Engineer: What is the target, and where does the binder sit?

Analyst: It is a component of the glycine reductase complex from Halobacteroidaceae, possibly a single domain. The site spans a helix and neighbouring loops. Every structure and binding outcome here is a prediction from computer-modelled interfaces, not a measurement.

Engineer: The target sequence is: MAQYLIVTDNPLVKENVELDINYCESLDEVMITTRDLVHSRYKLITHPLSGSVKPVQSPYKSIILQKIKNNKLNYKSLRIIESAITKVEQFKKNYTDRDYPKEVLKDYQTIDFSLLQSGLEKI

The starting 87-residue minibinder is: SILLLIQFLLEIIEAAKSNGDNDDFFDRFEKEVEKLKKAAEDDGSDFSKLSDILEKVKKIFSQFVQYVDNPISKAFIRIFKYRIKQL

This is the structural model for those sequences.
């Protein structure tokens, strides 16, 4: 049985997905936790910046990882997550913080959950 | 900024293409928005040109909204309306 893990700050994912979840409180925590897991011999199944909505535009991100059988560091995944972290930091410097109404947050949650479901269908 | 709004509109169109039947129809919207993105990238400090670009983005959006009826694209549409109000 393949071991999959989801790293997410989306409460809709937390409430509705049966796979193992590392639940995070922010996008920054999602990115850092994912990087730590890649160092702990996981590989990325989904791209941290792939999909329709860039991280800076959405407060939510869900990433699927898989534990690697041969216990080797996956350098491709490491390059991808490091690049994603850099891009998130660059976008933060260009934006003013914004309060989102609860209904907008729910819409972002719905979109992120839909992207995650598409990723789950392909594993 | 207007570039972020334009990029978000491209993402809405792409989501609609994934859930819709008429890829050729949505491809034309996508092409028009890509032209506006390039224009906004080229004219970044010219307020008159950016104002014109924003009005074109709003027009394309209002035309596009009439053809969307799936829940994911509707979620994107609500977010886009909120972002326009914040400009």
């Amino acid at each position: 049985m393949a071991q999959y893990l989801i790293v997410t700050d989306n409460p809709l994912v937390k409430e509705n997905v049966e796979l193992d979840i590392n639940y995070c409180e922010s996008l920054d925590e999602v990115m850092i936790t994912t990087r730590d897991l890649v160092h702990s011999r996981y590989k990325l199944i989904t791209h941290p910046l792939s999909g329709s909505v860039k991280p800076v535009q959405s407060p939510y991100k869900s990433i699927i990882l898989q534990k690697i059988k041969n216990n080797k560091l996956n350098y491709k995944s490491l390059r991808i997550i490091e690049s994603a972290i850099t891009k998130v930091e660059q976008f933060k410097k260009n934006y003013t913080d914004r309060d989102y109404p609860k209904e907008v947050l729910k819409d972002y949650q719905t979109i992120d959950f839909s992207l995650l479901q598409s990723g789950l269908e392909k594993i | 900024s207007i570039l972020l709004l334009i990029q978000f509109l491209l993402e809405i169109i792409e989501a609609a293409k994934s859930n819709g039947d008429n890829d050729d129809f949505f491809d034309r919207f996508e092409k028009e928005v890509e032209k506006l993105k390039k224009a906004a990238e080229d004219d970044g400090s010219d307020f008159s040109k950016l104002s014109d670009i924003l009005e074109k983005v709003k027009k394309i959006f209002s035309q596009f909204v009439q053809y969307v009826d799936n829940p994911i694209s509707k979620a994107f549409i609500r977010i886009f309306k909120y972002r326009i109000k914040q400009l």

How do they meet?

Analyst: Binder helix 1 lies against target loop residues S52, Q57 and Y95. Binder helix 4 runs along the target helix from V104 to S114 and reaches the adjoining loops.

Engineer: What happens in the first trial, L4M with R83K?

Analyst: The modelled interaction gets stronger, and both substitutions stay. Binder M4 still packs against target Y95 but loses leucine's backbone hydrogen bond to Q57. Binder K83 only grazes target Y100 and Y108, whereas arginine hydrogen-bonded to Q57 and Y108. These losses don't explain the gain.

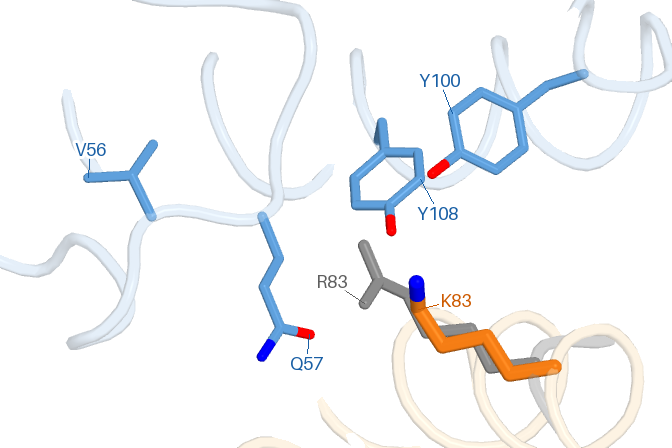
R83K near target Q57, Y100 and Y108, with the old side chain gray, the new one orange and target residues blue. The close-ups each come from a single predicted structure, whose polar contacts are dashed; some don't hold up in repeat predictions, and the text doesn't count them.

Engineer: And R78G with Y82I?

Analyst: The modelled interaction gets much weaker, with no reliable pose, so neither stays. Binder R78 formed a salt bridge with target D107, and binder Y82 rested on target Y100, P101 and V104. Removing the charge or the ring could be responsible.

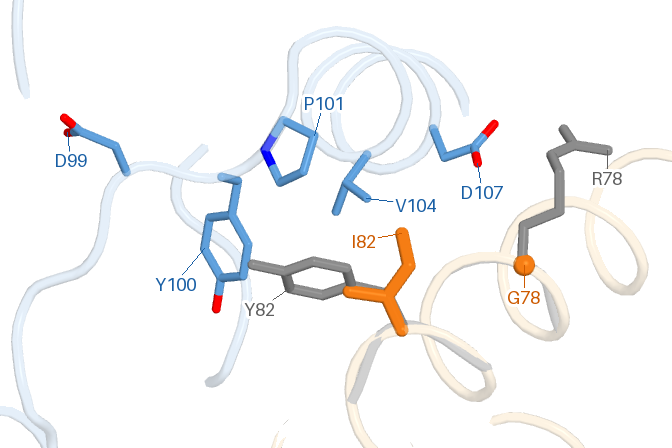
Y82I and R78G overlaid on the earlier pose, near target Y100, P101, V104 and D107.

Engineer: What about F8L, E11I and I79Y?

Analyst: This trio makes the modelled interaction far weaker and is dropped. Binder F8 and E11 touched target V53, E11 hydrogen-bonded to target K54's backbone, and binder I79 packed against target D107 and Y108. Isoleucine cannot make that side-chain bond, and tyrosine may crowd the helix, but the new placement is uncertain.

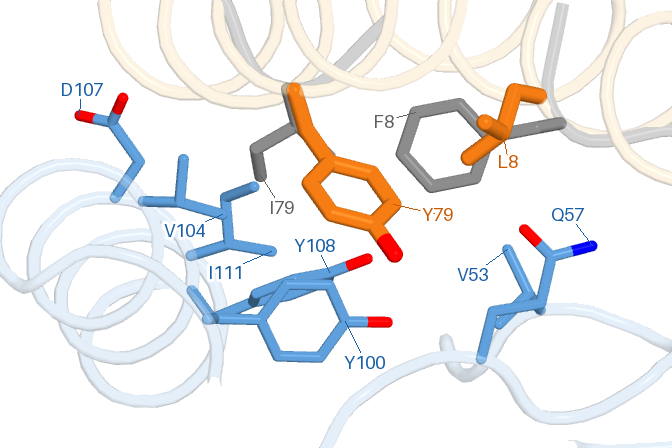
I79Y and F8L superimposed on the earlier pose, beside target V53, Q57, D107 and Y108.

Engineer: How do F76Y and Y82W fare?

Analyst: The modelled interaction strengthens, and both carry forward. Their partners are unchanged: target I111 for binder 76, and target Y100, P101 and V104 for binder 82. Tryptophan's broader ring may cover that nonpolar patch better, though the added hydroxyl at 76 could also contribute.

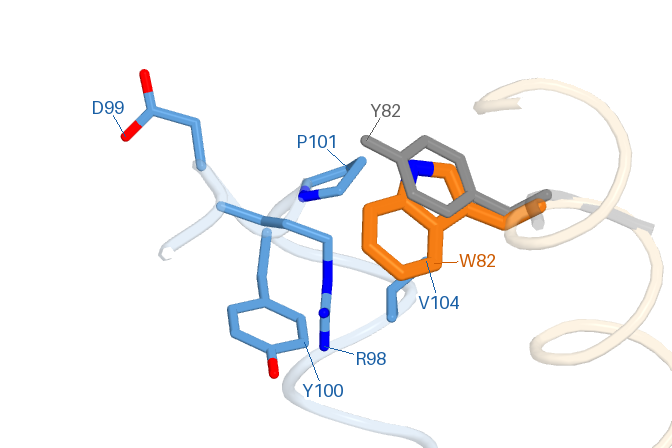
Y82W beside target Y100, P101 and V104.

Engineer: Then F8Y with W82F?

Analyst: The modelled interaction weakens, so the pair is discarded. Binder residue 8 moves from target Q57 to V53, and binder E11 gains a hydrogen bond to that valine's backbone. Binder F82 keeps tryptophan's partners with a smaller ring, which may cost buried surface.

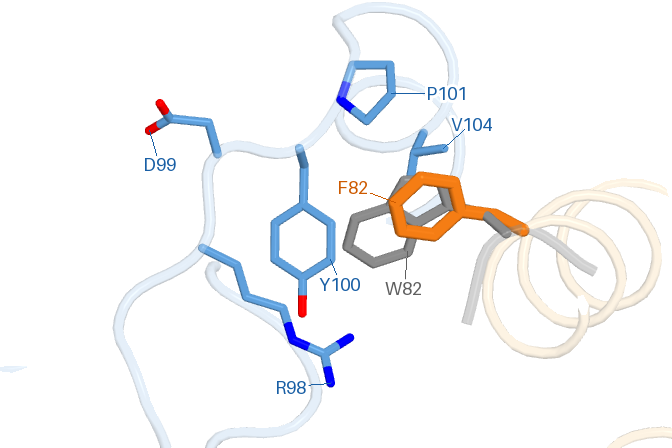
W82F next to target Y100, P101 and V104.

Engineer: What do A15D and N19L do?

Analyst: They strengthen the modelled interaction and join the best design so far. Neither binder position had a steady contact. Now D15 forms a salt bridge with target K54, while L19 still has no partner. Binder E11 also gains a hydrogen bond to target S52, and binder I72 meets target I111. Charge pairing plausibly helps.

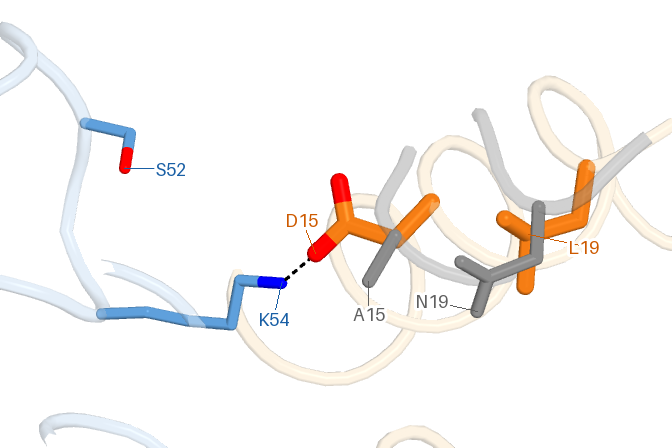
A15D and N19L with target S52 and K54.

Engineer: How about M4H, Y76L and R78Y?

Analyst: The modelled interaction becomes much weaker and no dependable pose emerges, so all are set aside. Binder M4 lay against target Y95, binder Y76 against target K54 and I111, and binder R78 paired with target D107. Tyrosine lacks that positive charge, one possible cause among several.

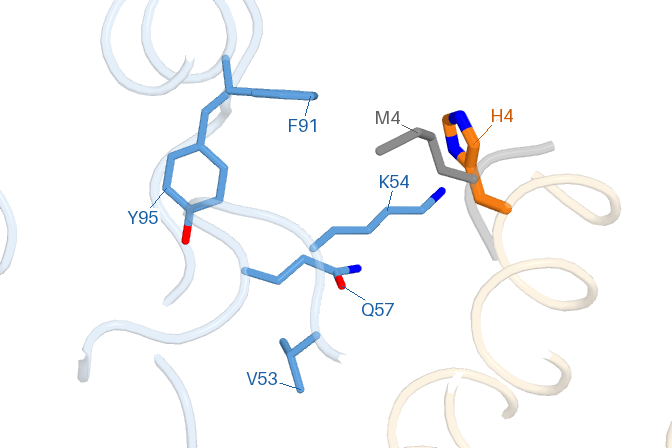
M4H near target K54, Q57 and Y95.

Engineer: And Q7A, P71V and I72M?

Analyst: The modelled interaction gets stronger, and all three are kept. Binder residue 7 trades target V53 for P55. Binder V71 brushes target T110 and S114, where proline had no steady contact. Flexible binder M72 keeps target S114 and exchanges I111 for L115.

The pose shifts too: binder F8 reaches target Y108, and binder E11 gives up contacts with target S52 and K54, hydrogen-bonding to Q57's backbone. The gain may belong to the whole rearrangement.

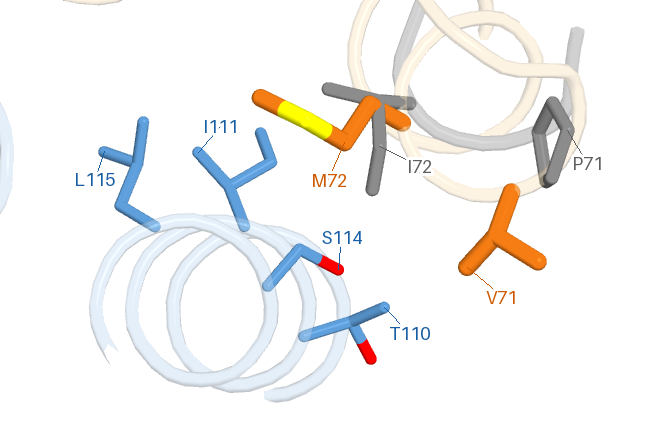
I72M and P71V along target T110, I111, S114 and L115.

Engineer: What follows from E11N with I79H?

Analyst: A far weaker modelled interaction, without a trustworthy pose, so neither is retained. Binder E11 hydrogen-bonded to the backbone of target Q57 and S58, which shorter asparagine may not reach. Polar histidine may poorly replace binder I79 against target V104, D107 and Y108.

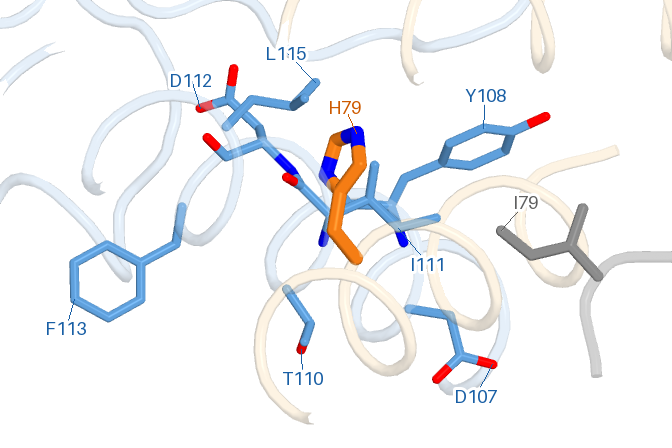
I79H laid onto the earlier pose, near target D107, Y108 and I111.

Engineer: What about A75P, Y76W and R78K?

Analyst: The modelled interaction weakens greatly, and the set is rejected. Yet all three retain their partners among target D107 and I111, including the salt bridge, and binder P75 adds target T110. Elsewhere, binder E11 and E14 lose packing against target Q57 and S50, respectively. Proline may distort helix 4, though this trial doesn't isolate it.

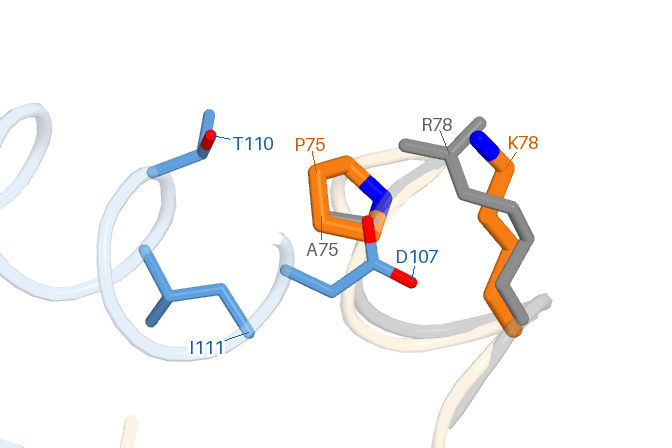
A75P and R78K facing target D107, T110 and I111.

Engineer: And F8S, L10V and E11R?

Analyst: The modelled interaction gets far weaker, leaving the pose unresolved, and none stays. Binder F8 packed against target Q57 and Y108, while binder L10 only skimmed target V53 and K54. Serine removes the ring, and arginine replaces E11's hydrogen-bond acceptors with donors, so either could matter.

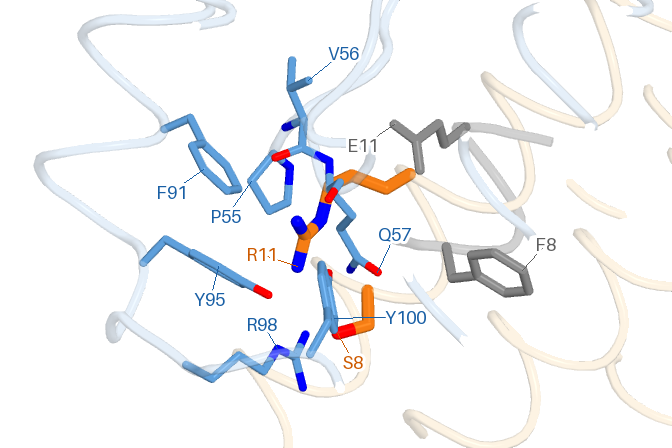
E11R and F8S placed on the earlier pose, near target P55, Q57 and Y95.

Engineer: How do E11W, I79Y and W82F turn out?

Analyst: The modelled interaction is much weaker, with no credible placement, so they are abandoned. The binder loses the carboxylate that held target Q57 and S58, gains bulk against Y108 and shrinks the ring over P101. Their effects cannot be separated.

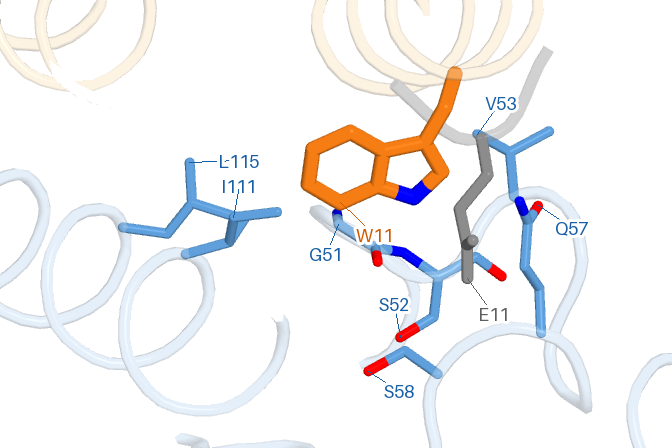
E11W beside target V53, Q57 and S58.

Engineer: What about D23P with K59V?

Analyst: The modelled interaction is about the same, and the best design so far stands. These positions, in binder helices 2 and 3, have no steady target contact before or after, which may explain it.

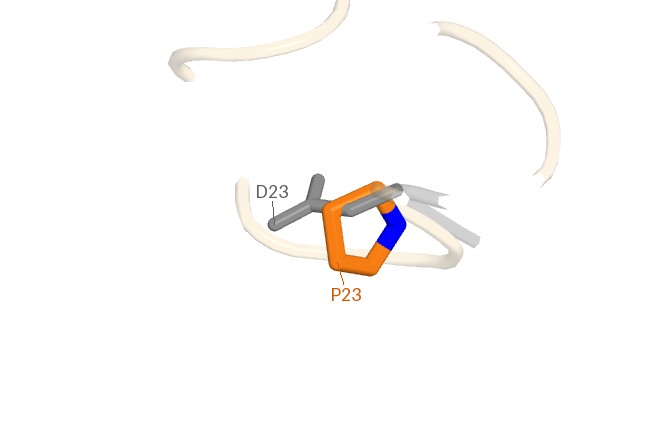
D23P, with no target residue close enough to draw.

Engineer: And M4L, E14Q and N70P?

Analyst: The modelled interaction hardly changes, so they aren't adopted. Binder residue 4 swaps packing against target P55 and Y95 for a backbone hydrogen bond to Q57. Binder 14 loosens its contact with target S50, and binder 70 remains without a steady partner. These changes may balance out.

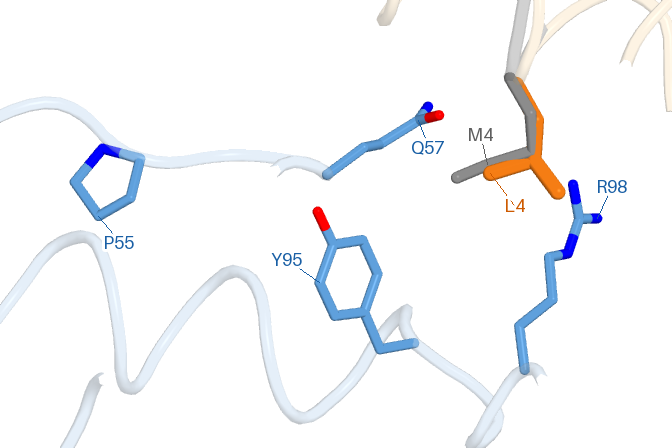
M4L near target P55, Q57 and Y95.

Engineer: What does E14Q do with A75S?

Analyst: It leaves the modelled interaction roughly level, and neither carries forward. Binder residue 14 moves from target S50 to V53. Binder S75 keeps alanine's packing against target D107 and I111 and adds a hydrogen bond to D107, without evident net benefit.

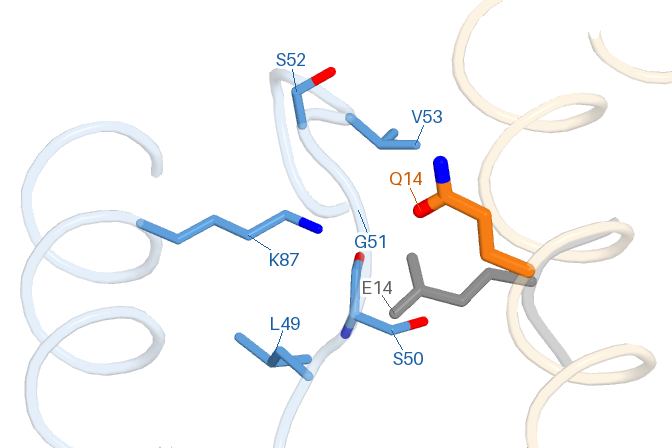
E14Q beside target S50, S52 and V53.

Engineer: And A7R, E11R and E34A?

Analyst: The modelled interaction gets weaker, so these are dropped. Binder R7 sits by target K54 instead of P55. Binder R11 loses the bonds to target Q57 and S58 and approaches target K61. Both arginines face positive charges, suggesting repulsion. Binder A34 loses only a faint touch on target S52.

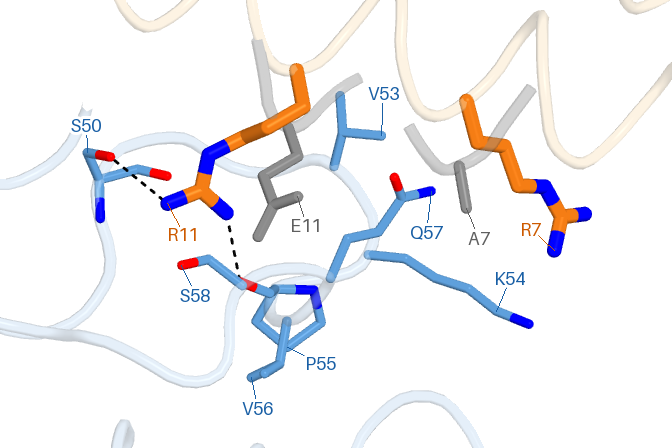
E11R and A7R near target K54, P55, Q57 and S58.

Engineer: Which design is best overall?

Analyst: The one from trial 8, with a confidently modelled interface and a much stronger predicted interaction than the start: SILMLIAFLLEIIEDAKSLGDNDDFFDRFEKEVEKLKKAAEDDGSDFSKLSDILEKVKKIFSQFVQYVDNVMSKAYIRIFKWKIKQL

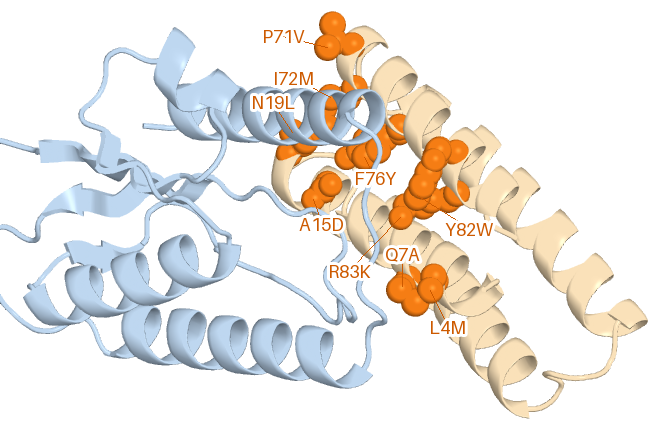
The final complex, with the target pale blue, the binder pale orange and side chains changed from the start as orange spheres.

Engineer: So what does this target want from a binder?

Analyst: On binder helix 4, the predictions favor a broad aromatic at 82 over target Y100, P101 and V104, isoleucine at 79 against Y108, and a positive charge at 78 for D107. They also favor a small residue at 75 and tyrosine at 76 by target I111, with methionine at 72 reaching L115.

On helix 1, they favor a nonpolar residue at 4, phenylalanine at 8, and glutamate at 11 for the backbone of target Q57 and S58. Binder D15 and L19 end up against target L115, so the earlier salt bridge looks dispensable.

The predictions disfavor arginines near target K54 and K61, rings at binder 79, proline at 75 and replacing E11. Since substitutions always came in groups, each preference is an inference.